A helical surface lined with glutamate and arginine poses an awkward chemical problem: its charged tips are well solvated, so a binder must repay the water it displaces through hydrogen bonds or close packing. This was the site offered to a nanobody (VHH) by a DUF5610 domain-containing protein from Alphaproteobacteria. All structures and binding effects below were computed, and none was tested experimentally.

Target sequence: MGTSASSKGSGRDQPLVPPWADDEPGKPLPQAEPKRFKAFRQSFGKYLQTRDPRDLQGSLGHYARTATGGSSVGPRRFGSVYNTGGDLYSVLSSLGGDGTIADDRGLSQASLTGQPLDVVCQRLSEALAPANGDADRIRASIDQAMIEILGENEFDPARLDEETIQRILGEYLSQSVFQEIVEEVGGSWATGTETSTPEAEGALLETIRAVIEVNLGPRLEGKGKIVQADIRQFMRETINEVWATWEAYGE

Starting nanobody: EVQLLESGGGLVQPGGSLRLSCAASGRTLSRLAMGWFRQAPGKGREFVATITWFLGSTYYGDSVKGRFTISRDNSKNTAYLQMNSLRAEDTAVYYCAAGRVLLSLIMSEDEVKYWGQGTQVTVSS

The two are predicted to dock like this:
């Protein structure tokens, strides 16, 4: 039992941001509140019953303020997401162009062209996912983003124009936030009917997409090819705005 | 230099369905959401639905949620509004709109950059 506070609601002392994920390592973290997910889970459970968007917004307010430690802390949890997103943008831009950067990572245009998209996603995920606790969520985020934007067709690098790559990045960031929330709620949002659980997950994802739409889209617009470091910064700024937006709900 | 052209309006019985189309001419409507408003006689314009370009997110007015579906086909630069389970109160001129969305995904009239000319939908026995 120790002196610990749990990041998942009980039993263990874990920081609000794991050191390996922290986008601002060395900056102090506030102490996690006891049962920090309780208000979020209760409000989300209410949303599952009412399907009122205001209840979903209220739950996201609790998630940002209390579960993750506020808008100055929550976005720090996504350091691996920002780094991999920069790599993803760079590799996809290469595949749509001369292929050099992608080749250096073992992802040649020739080896990927015409392959089923799920095979391409697996190879991208294996090459790009970090060697840390975010690996599985980042793989899922890459897979879902690629499928959502490109469909289930065979992979064709000619489809990777700048606008398509930017839409993949936007979906990747949306999925990354979604996957983090889904992991933290576990089975506590299950209602006992399968129909309501998939619908609720869809609503959550659409709410996340909305905030990312209005923040990331304009940052990427009209820039042509973007340097990798700027991609990481734009994603970071976008997630800062997501948390600022959610933190304001219900207040 | 974008023009929005609506089509698909007409007369339909209660409980019936219609599909509206809005074709955009000119350069691609990249980065602009497309949506629908409607105006019944003697009333103000009411928001109906939005679909975004970047992520394809959708939002619906409370009066149509569950009955109407908005979609878009980027290759045709066209948005669609599938209207099912139509009621007499759905009778209105339906306007296509393109513009930026705010955080709520509700497209305010003030945020609309381009308006279509409107197409009449009449739900009558």
């Amino acid at each position: 039992m120790g002196t610990s506070a749990s990041s998942k609601g009980s039993g263990r002392d874990q920081p609000l941001v794991p050191p390996w994920a922290d986008d601002e390592p060395g900056k102090p973290l506030p102490q996690a509140e006891p049962k920090r997910f309780k208000a979020f889970r209760q409000s989300f459970g209410k949303y599952l019953q009412t399907r009122d968007p205001r209840d979903l917004q209220g739950s996201l307010g609790h998630y940002a303020r209390t579960a993750t430690g506020g808008s100055s802390v929550g976005p720090r949890r996504f350091g691996s997401v920002y780094n991999t997103g920069g790599d993803l943008y760079s590799v996809l831009s290469s595949l749509g162009g001369d292929g050099t950067i992608a080749d250096d990572r073992g992802l040649s245009q020739a080896s990927l062209t015409g392959q089923p998209l799920d095979v391409v996603c697996q190879r991208l995920s294996e090459a790009l996912a970090p060697a840390n606790g975010d690996a599985d969520r980042i793989r899922a985020s890459i897979d879902q983003a690629m499928i959502e934007i490109l469909g289930e067709n065979e992979f064709d690098p000619a489809r990777l124009d700048e606008e398509t790559i930017q839409r993949i990045l936007g979906e990747y960031l949306s999925q990354s936030v979604f996957q983090e929330i889904v992991e933290e709620v576990g089975g506590s949002w299950a209602t006992g009917t399968e129909t309501s659980t998939p619908e609720a997950e869809g609503a959550l994802l659409e709410t996340i997409r909305a905030v990312i739409e209005v923040n990331l889209g304009p940052r990427l617009e009209g820039k042509g090819k973007i340097v990798q470091a700027d991609i990481r910064q734009f994603m970071r700024e976008t997630i800062n705005e997501v948390w600022a937006t959610w933190e304001a709900y219900g207040e | 230099e974008v023009q929005l052209l609506e089509s698909g309006g007409g007369l339909v019985q209660p409980g019936g369905s219609l599909r509206l189309s809005c074709a955009a001419s000119g350069r691609t409507l990249s980065r602009l959401a497309m949506g629908w408003f409607r105006q019944a006689p003697g009333k103000g314009r009411e928001f109906v639905a939005t679909i975004t370009w970047f992520l394809g997110s959708t939002y619906y007015g409370d009066s149509v949620k569950g009955r109407f579906t908005i979609s878009r086909d980027n290759s045709k630069n066209t948005a669609y509004l599938q209207m099912n389970s139509l009621r007499a109160e759905d009778t209105a001129v339906y306007y296509c709109a393109a513009g930026r969305v705010l955080l709520s995904l509700i497209m305010s009239e003030d945020e609309v950059k381009y308006w279509g000319q409107g197409t009449q939908v009449t739900v009558s026995s």

Numbering runs sequentially along each chain, not by an antibody scheme, so residues above 125 are always the target's. Initially, the binder's CDR2 lay against the helices bearing Arg167 and Glu213, CDR1 reached Gln166 and Glu221, and CDR3 touched Ala210 and Glu221. Each step mutated the best design so far, called the template.

## Step 1: Leu55Met

The bottom line on Leu55Met was essentially unchanged predicted binding. Like leucine, methionine at this CDR2 position packed against the target's Gly170, Arg209 and Glu213. It lost Ile212 but added a backbone hydrogen bond to Arg167 as the pose shifted. These exchanges apparently balanced, and leucine stayed.

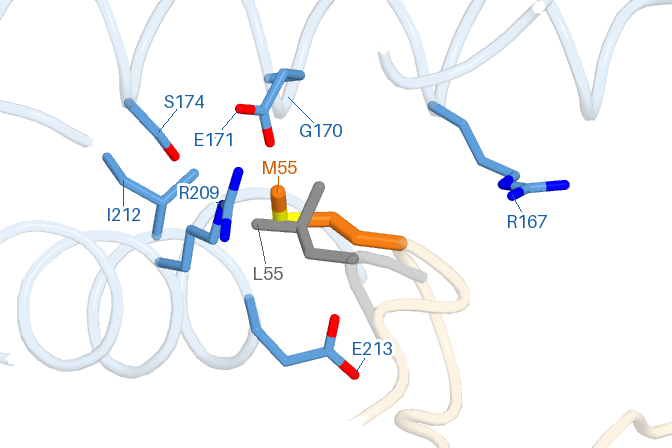
Leu55Met near target Gly170, Arg209 and Glu213, with the old side chain gray, the new one orange and target residues blue. The close-ups each come from a single predicted structure, whose polar contacts are dashed; the description keeps to bonds found in a majority of the models.

## Step 2: Phe54Asn and Ser57Asn

With Phe54Asn and Ser57Asn, the binder was predicted to hold the target far more loosely. Phe54 had packed between the helices, against residues including Gln166, Gly170 and Leu216, while Ser57 had hydrogen-bonded to Glu206. The variant had no reliable pose to inspect. Losing the hydrophobic ring was a plausible cause, but neither CDR2 mutation was isolated, and both were dropped.

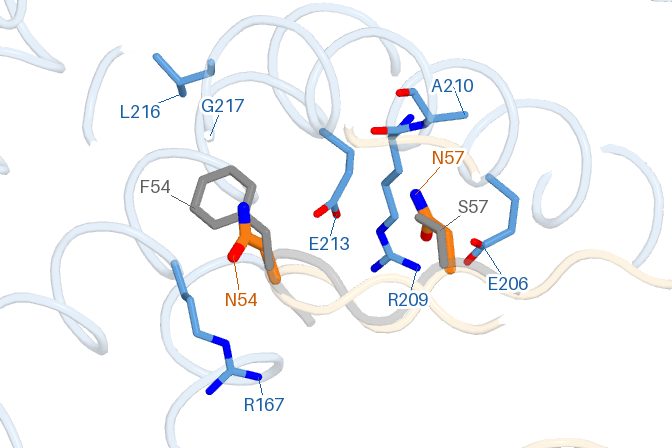
Phe54Asn and Ser57Asn laid onto the earlier pose, near target Arg167, Glu206 and Leu216.

## Step 3: Arg31Tyr

In our calculations, Arg31Tyr was predicted to strengthen binding. Tyrosine at this CDR1 position preserved arginine's hydrogen bond to Gln166 and its packing on Glu221, and also reached Leu220. A neutral side chain may have been easier to bury there. This variant became the template.

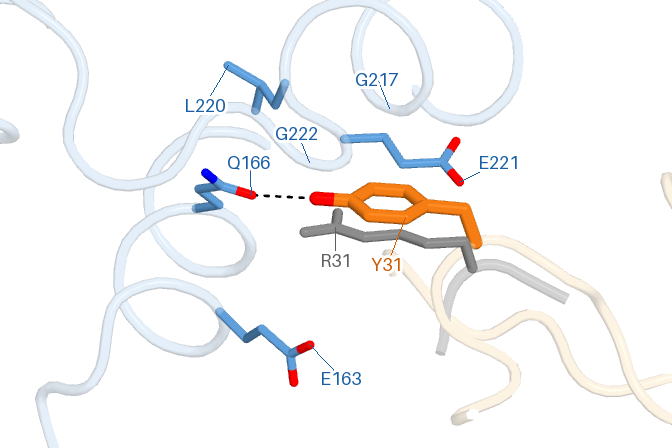
Arg31Tyr beside target Gln166, Leu220 and Glu221.

## Step 4: Phe54Gln and Leu103Phe

Phe54Gln with Leu103Phe came out with much poorer predicted binding. Both replaced residues had made hydrophobic contacts: Phe54 with Leu216 and Leu220, and Leu103 in CDR3 with Val211 and Val214. No dependable pose emerged, so added polarity at one site could not be separated from added bulk at the other. Neither was kept.

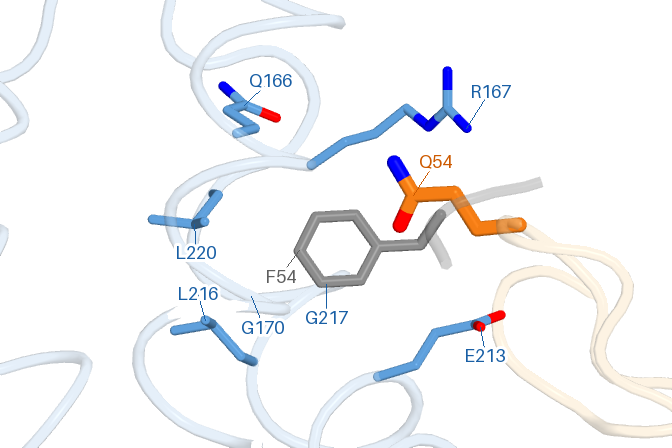
Phe54Gln near target Gln166, Leu216 and Leu220.

## Step 5: Leu105Tyr

As for Leu105Tyr, the modelled binder held the target more loosely. Leucine in CDR3 had packed on Ala210, which tyrosine only grazed. The longer, flatter side chain probably fitted this small nonpolar spot less well, and leucine was retained.

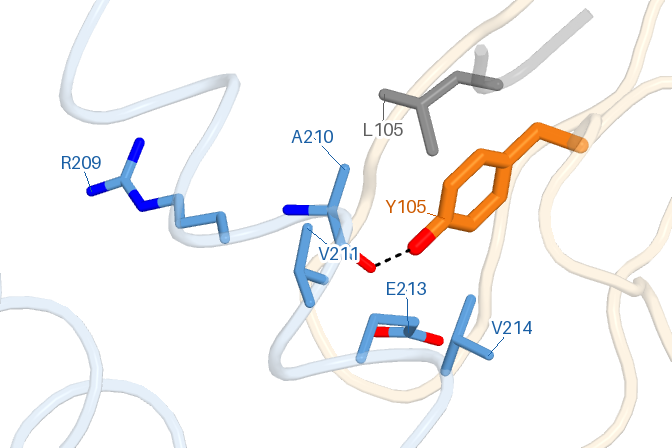
Leu105Tyr near target Ala210 and Val214.

## Step 6: Leu32Gln and Phe54Leu

Together, Leu32Gln and Phe54Leu were predicted to strengthen binding. Leu32 in CDR1 had lacked a stable contact, whereas glutamine hydrogen-bonded to the Val214 backbone and packed on Pro218. Leu54 covered less than phenylalanine but still met Gln166, Arg167 and Leu220. The binder's Ser30 lost its bond to Glu163, and its Arg72 came near the like-charged Arg167. The gain could not be assigned to either mutation, and both entered the template.

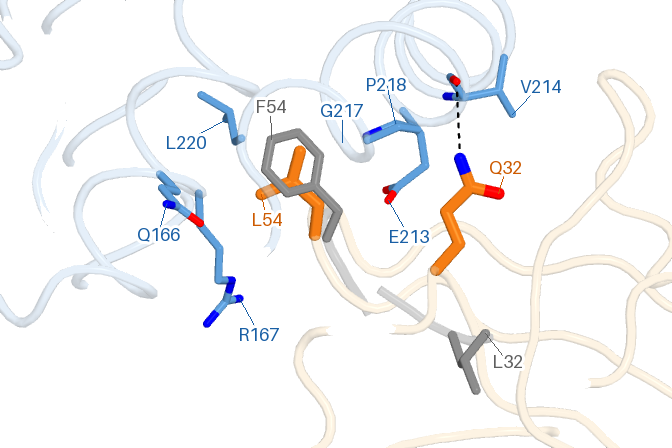
Phe54Leu and Leu32Gln near target Gln166, Val214, Pro218 and Leu220.

## Step 7: Ser57Leu

The net result of Ser57Leu was improved predicted binding. Serine by now only brushed Glu206 and Arg209, while leucine packed on Arg209 and Glu213. These charged residues have hydrocarbon stems, which leucine probably covered while leaving their tips solvated. The binder's Leu55 also traded Ile212 for Glu171, and framework Asn74 gained a hydrogen bond to Glu163. Leu57 was carried forward.

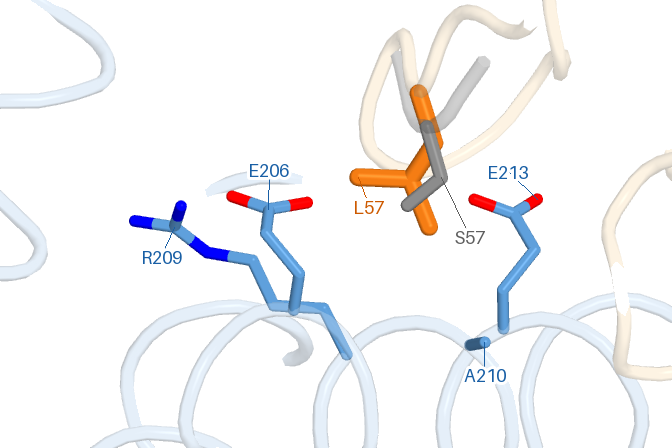
Ser57Leu beside target Glu206, Arg209 and Glu213.

## Step 8: Leu54Phe

With Leu54Phe, the binder was expected to hold the target about as well as the template. The restored ring shared leucine's contacts with Gln166, Leu216, Gly217 and Leu220 and added Gly170 and Glu213, but the backbone bond to Arg167 was lost. Either hydrophobe seemed to serve, hinting that Gln32 had mattered in step 6, although the background had since changed. Leucine stayed.

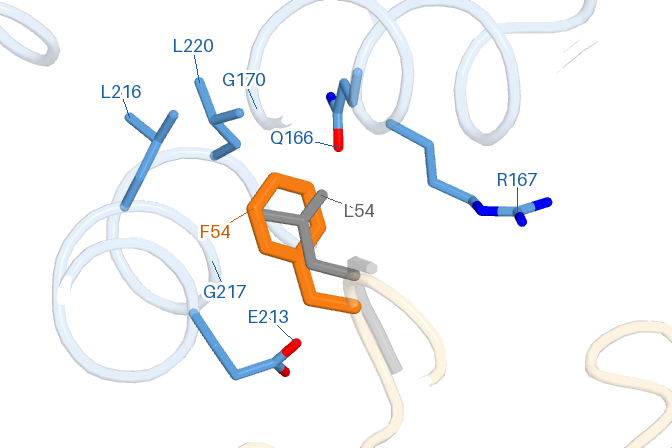
Leu54Phe among target Gln166, Gly170, Leu216 and Leu220.

## Step 9: Tyr31Arg and Leu55Val

Our calculations predicted that Tyr31Arg with Leu55Val would weaken binding. Tyr31 now only skimmed Glu221, whereas arginine hydrogen-bonded to Gln166 and the backbones of Leu220 and Lys223. The shorter Val55 lost Glu171, while the binder's Leu54 lost Leu220 and its Leu103 lost Val214. The new bonds apparently failed to repay the lost packing, though either mutation could have been responsible. Both were discarded.

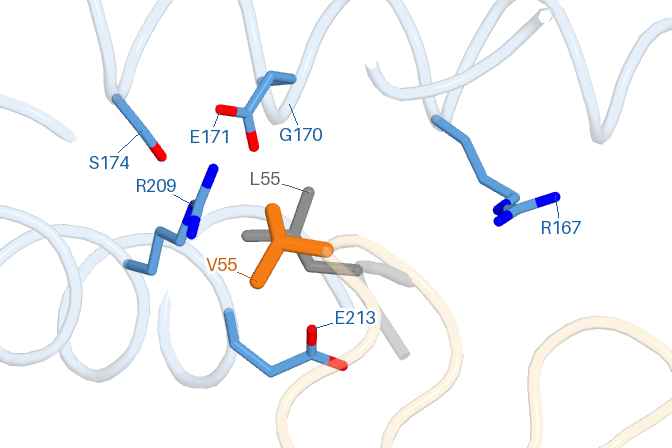
Leu55Val near target Gly170, Glu171 and Arg209.

## Step 10: Leu54Gln

The bottom line on Leu54Gln was much poorer predicted binding. Glutamine hydrogen-bonded to Gln166 but gave up Leu216 and the backbone bond to Arg167. The pose shifted, pulling the binder's Leu55 off Glu171 and Arg209. This lone mutation suggested that an amide could not replace hydrophobic packing here, consistent with steps 2 and 4. The template stood.

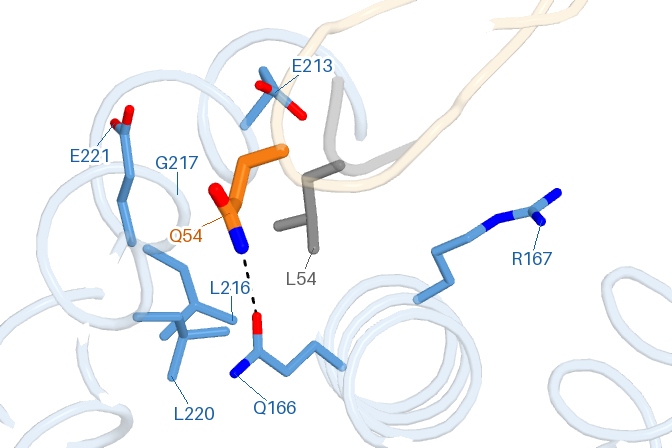
Leu54Gln near target Gln166, Leu216 and Leu220.

## Step 11: Leu57Ala

Carrying Leu57Ala, the binder was predicted to hold the target far more loosely. Alanine lost leucine's packing on Arg209 and Glu213 and made only slight contact with Glu206. A methyl group was presumably too short to cover those stems, so leucine remained.

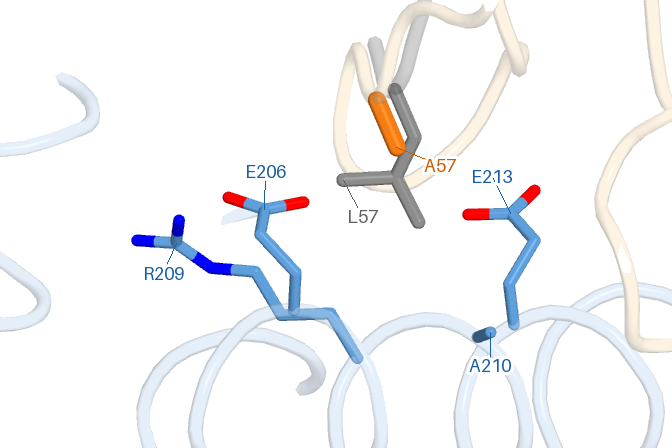
Leu57Ala near target Glu206, Arg209 and Glu213.

## Step 12: Arg27Trp and Leu57Ile

Arg27Trp with Leu57Ile was computed to weaken binding. Neither residue at CDR1 position 27 engaged the target consistently, and isoleucine packed on Arg209 and Glu213 as leucine had. The contacts did not explain the decline, and the pair was set aside.

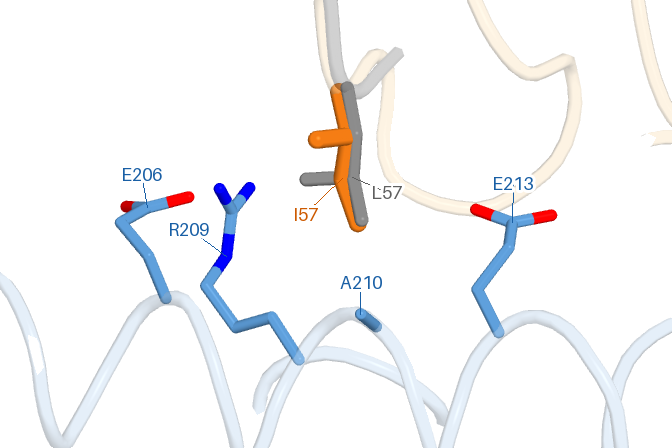
Leu57Ile beside target Arg209 and Glu213.

## Step 13: Tyr31Gln

Tyr31Gln came out with predicted binding about the same. Both side chains made only glancing contact with Glu221, suggesting that the ring contributed little in this template. Tyrosine was kept.

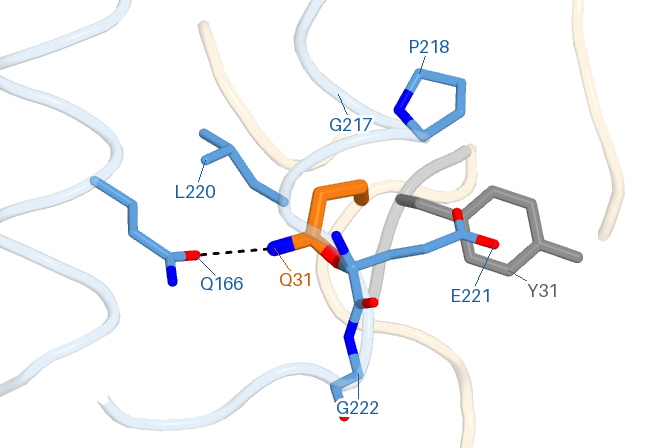
Tyr31Gln near target Gln166, Leu220 and Glu221.

## Step 14: Thr52Val

As for Thr52Val, the modelled binder held the target more loosely. Valine kept threonine's shape and its packing on Glu213, but had no hydroxyl to hydrogen-bond with it. The binder's Leu55 also lost its packing on Glu213. That glutamate probably needed a polar partner in CDR2, and threonine stayed.

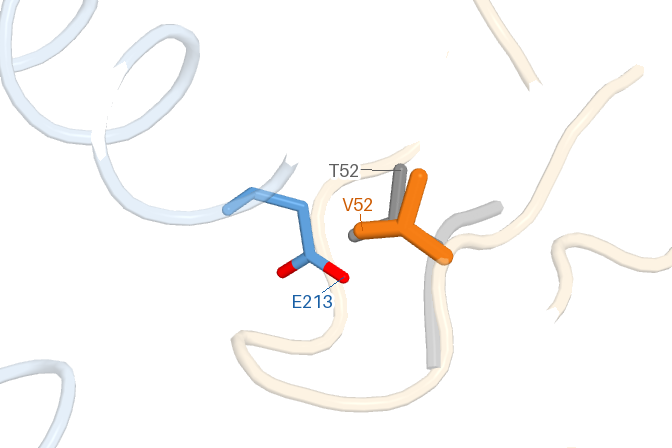
Thr52Val beside target Glu213.

## Step 15: Tyr31Met

In our calculations, Tyr31Met left predicted binding about unchanged. Methionine, like tyrosine, scarcely reached Glu221. The position appeared tolerant of quite different neutral side chains, and the template was unaltered.

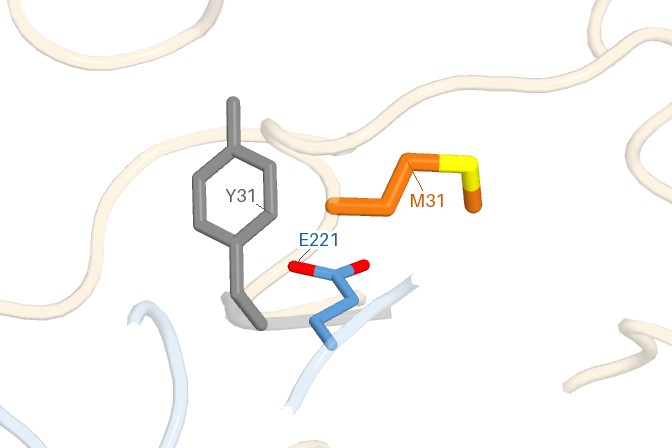
Tyr31Met near target Glu221, with the old binder laid onto the new pose.

## Step 16: Leu57His

The net result of Leu57His was much poorer predicted binding. Histidine hydrogen-bonded to Arg209 and packed against it, but lost leucine's contact with Glu213. The pose moved, and the binder's Leu54 left Leu220. A polar ring seemed a poor substitute for aliphatic packing, and it was not adopted.

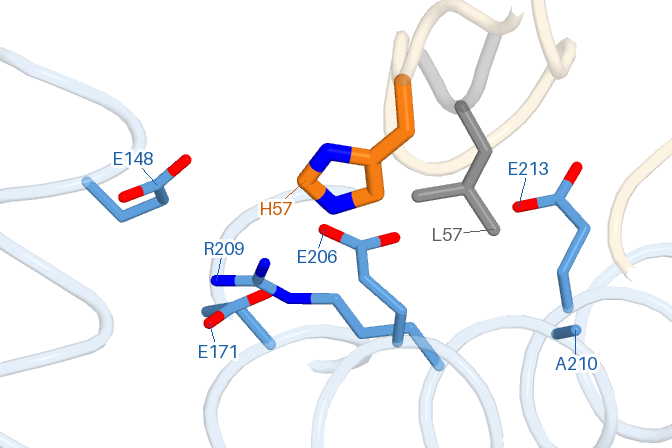
Leu57His near target Glu206, Arg209 and Glu213.

## Step 17: Leu54Val and Leu105Trp

With Leu54Val and Leu105Trp, the binder was expected to hold the target far more loosely. Valine lost leucine's contacts with Gln166, Leu216 and Leu220. Leu105 had only grazed Ala210, and tryptophan instead met the target's Pro53 in a shifted pose. Too little reach at 54, too much bulk at 105, or both could have been the cause. Neither was kept.

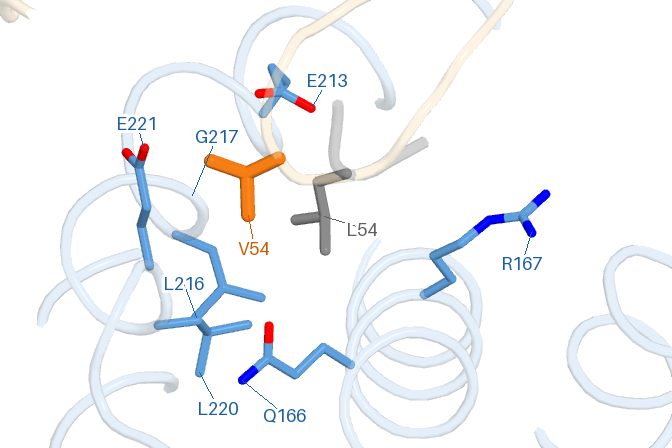
Leu54Val near target Gln166, Leu216 and Leu220.

## What the predictions favored

The best design was the template from step 7, carrying Arg31Tyr, Leu32Gln, Phe54Leu and Ser57Leu. It had a confidently modelled interface and was predicted to bind far better than the start.

Final nanobody: EVQLLESGGGLVQPGGSLRLSCAASGRTLSYQAMGWFRQAPGKGREFVATITWLLGLTYYGDSVKGRFTISRDNSKNTAYLQMNSLRAEDTAVYYCAAGRVLLSLIMSEDEVKYWGQGTQVTVSS

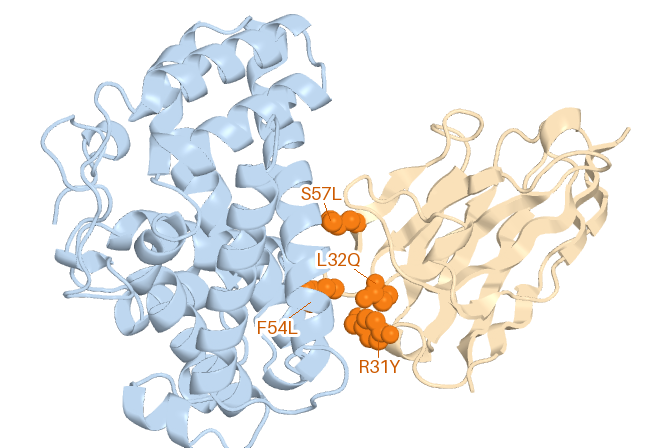
The final complex, with the target pale blue, the binder pale orange and side chains that differ from the start as orange spheres.

Despite the target's charges, the predictions favored a largely hydrophobic CDR2. Binder position 54 suited leucine or phenylalanine against Leu216 and Leu220, position 55 leucine or methionine over Gly170, and position 57 leucine across Arg209 and Glu213. Glu213 also called for polar partners, supplied by the Thr52 hydroxyl and the backbone at 54 and 55. Leu103 on Val211 and Val214, and Asn74 on Glu163, completed the interface, although neither was varied alone. Position 31 accepted tyrosine, glutamine or methionine.

The models argued against glutamine at 54, short side chains or histidine at 57, losing the hydroxyl at 52, and tyrosine at 105. They also disfavored trading close packing for an extra hydrogen bond.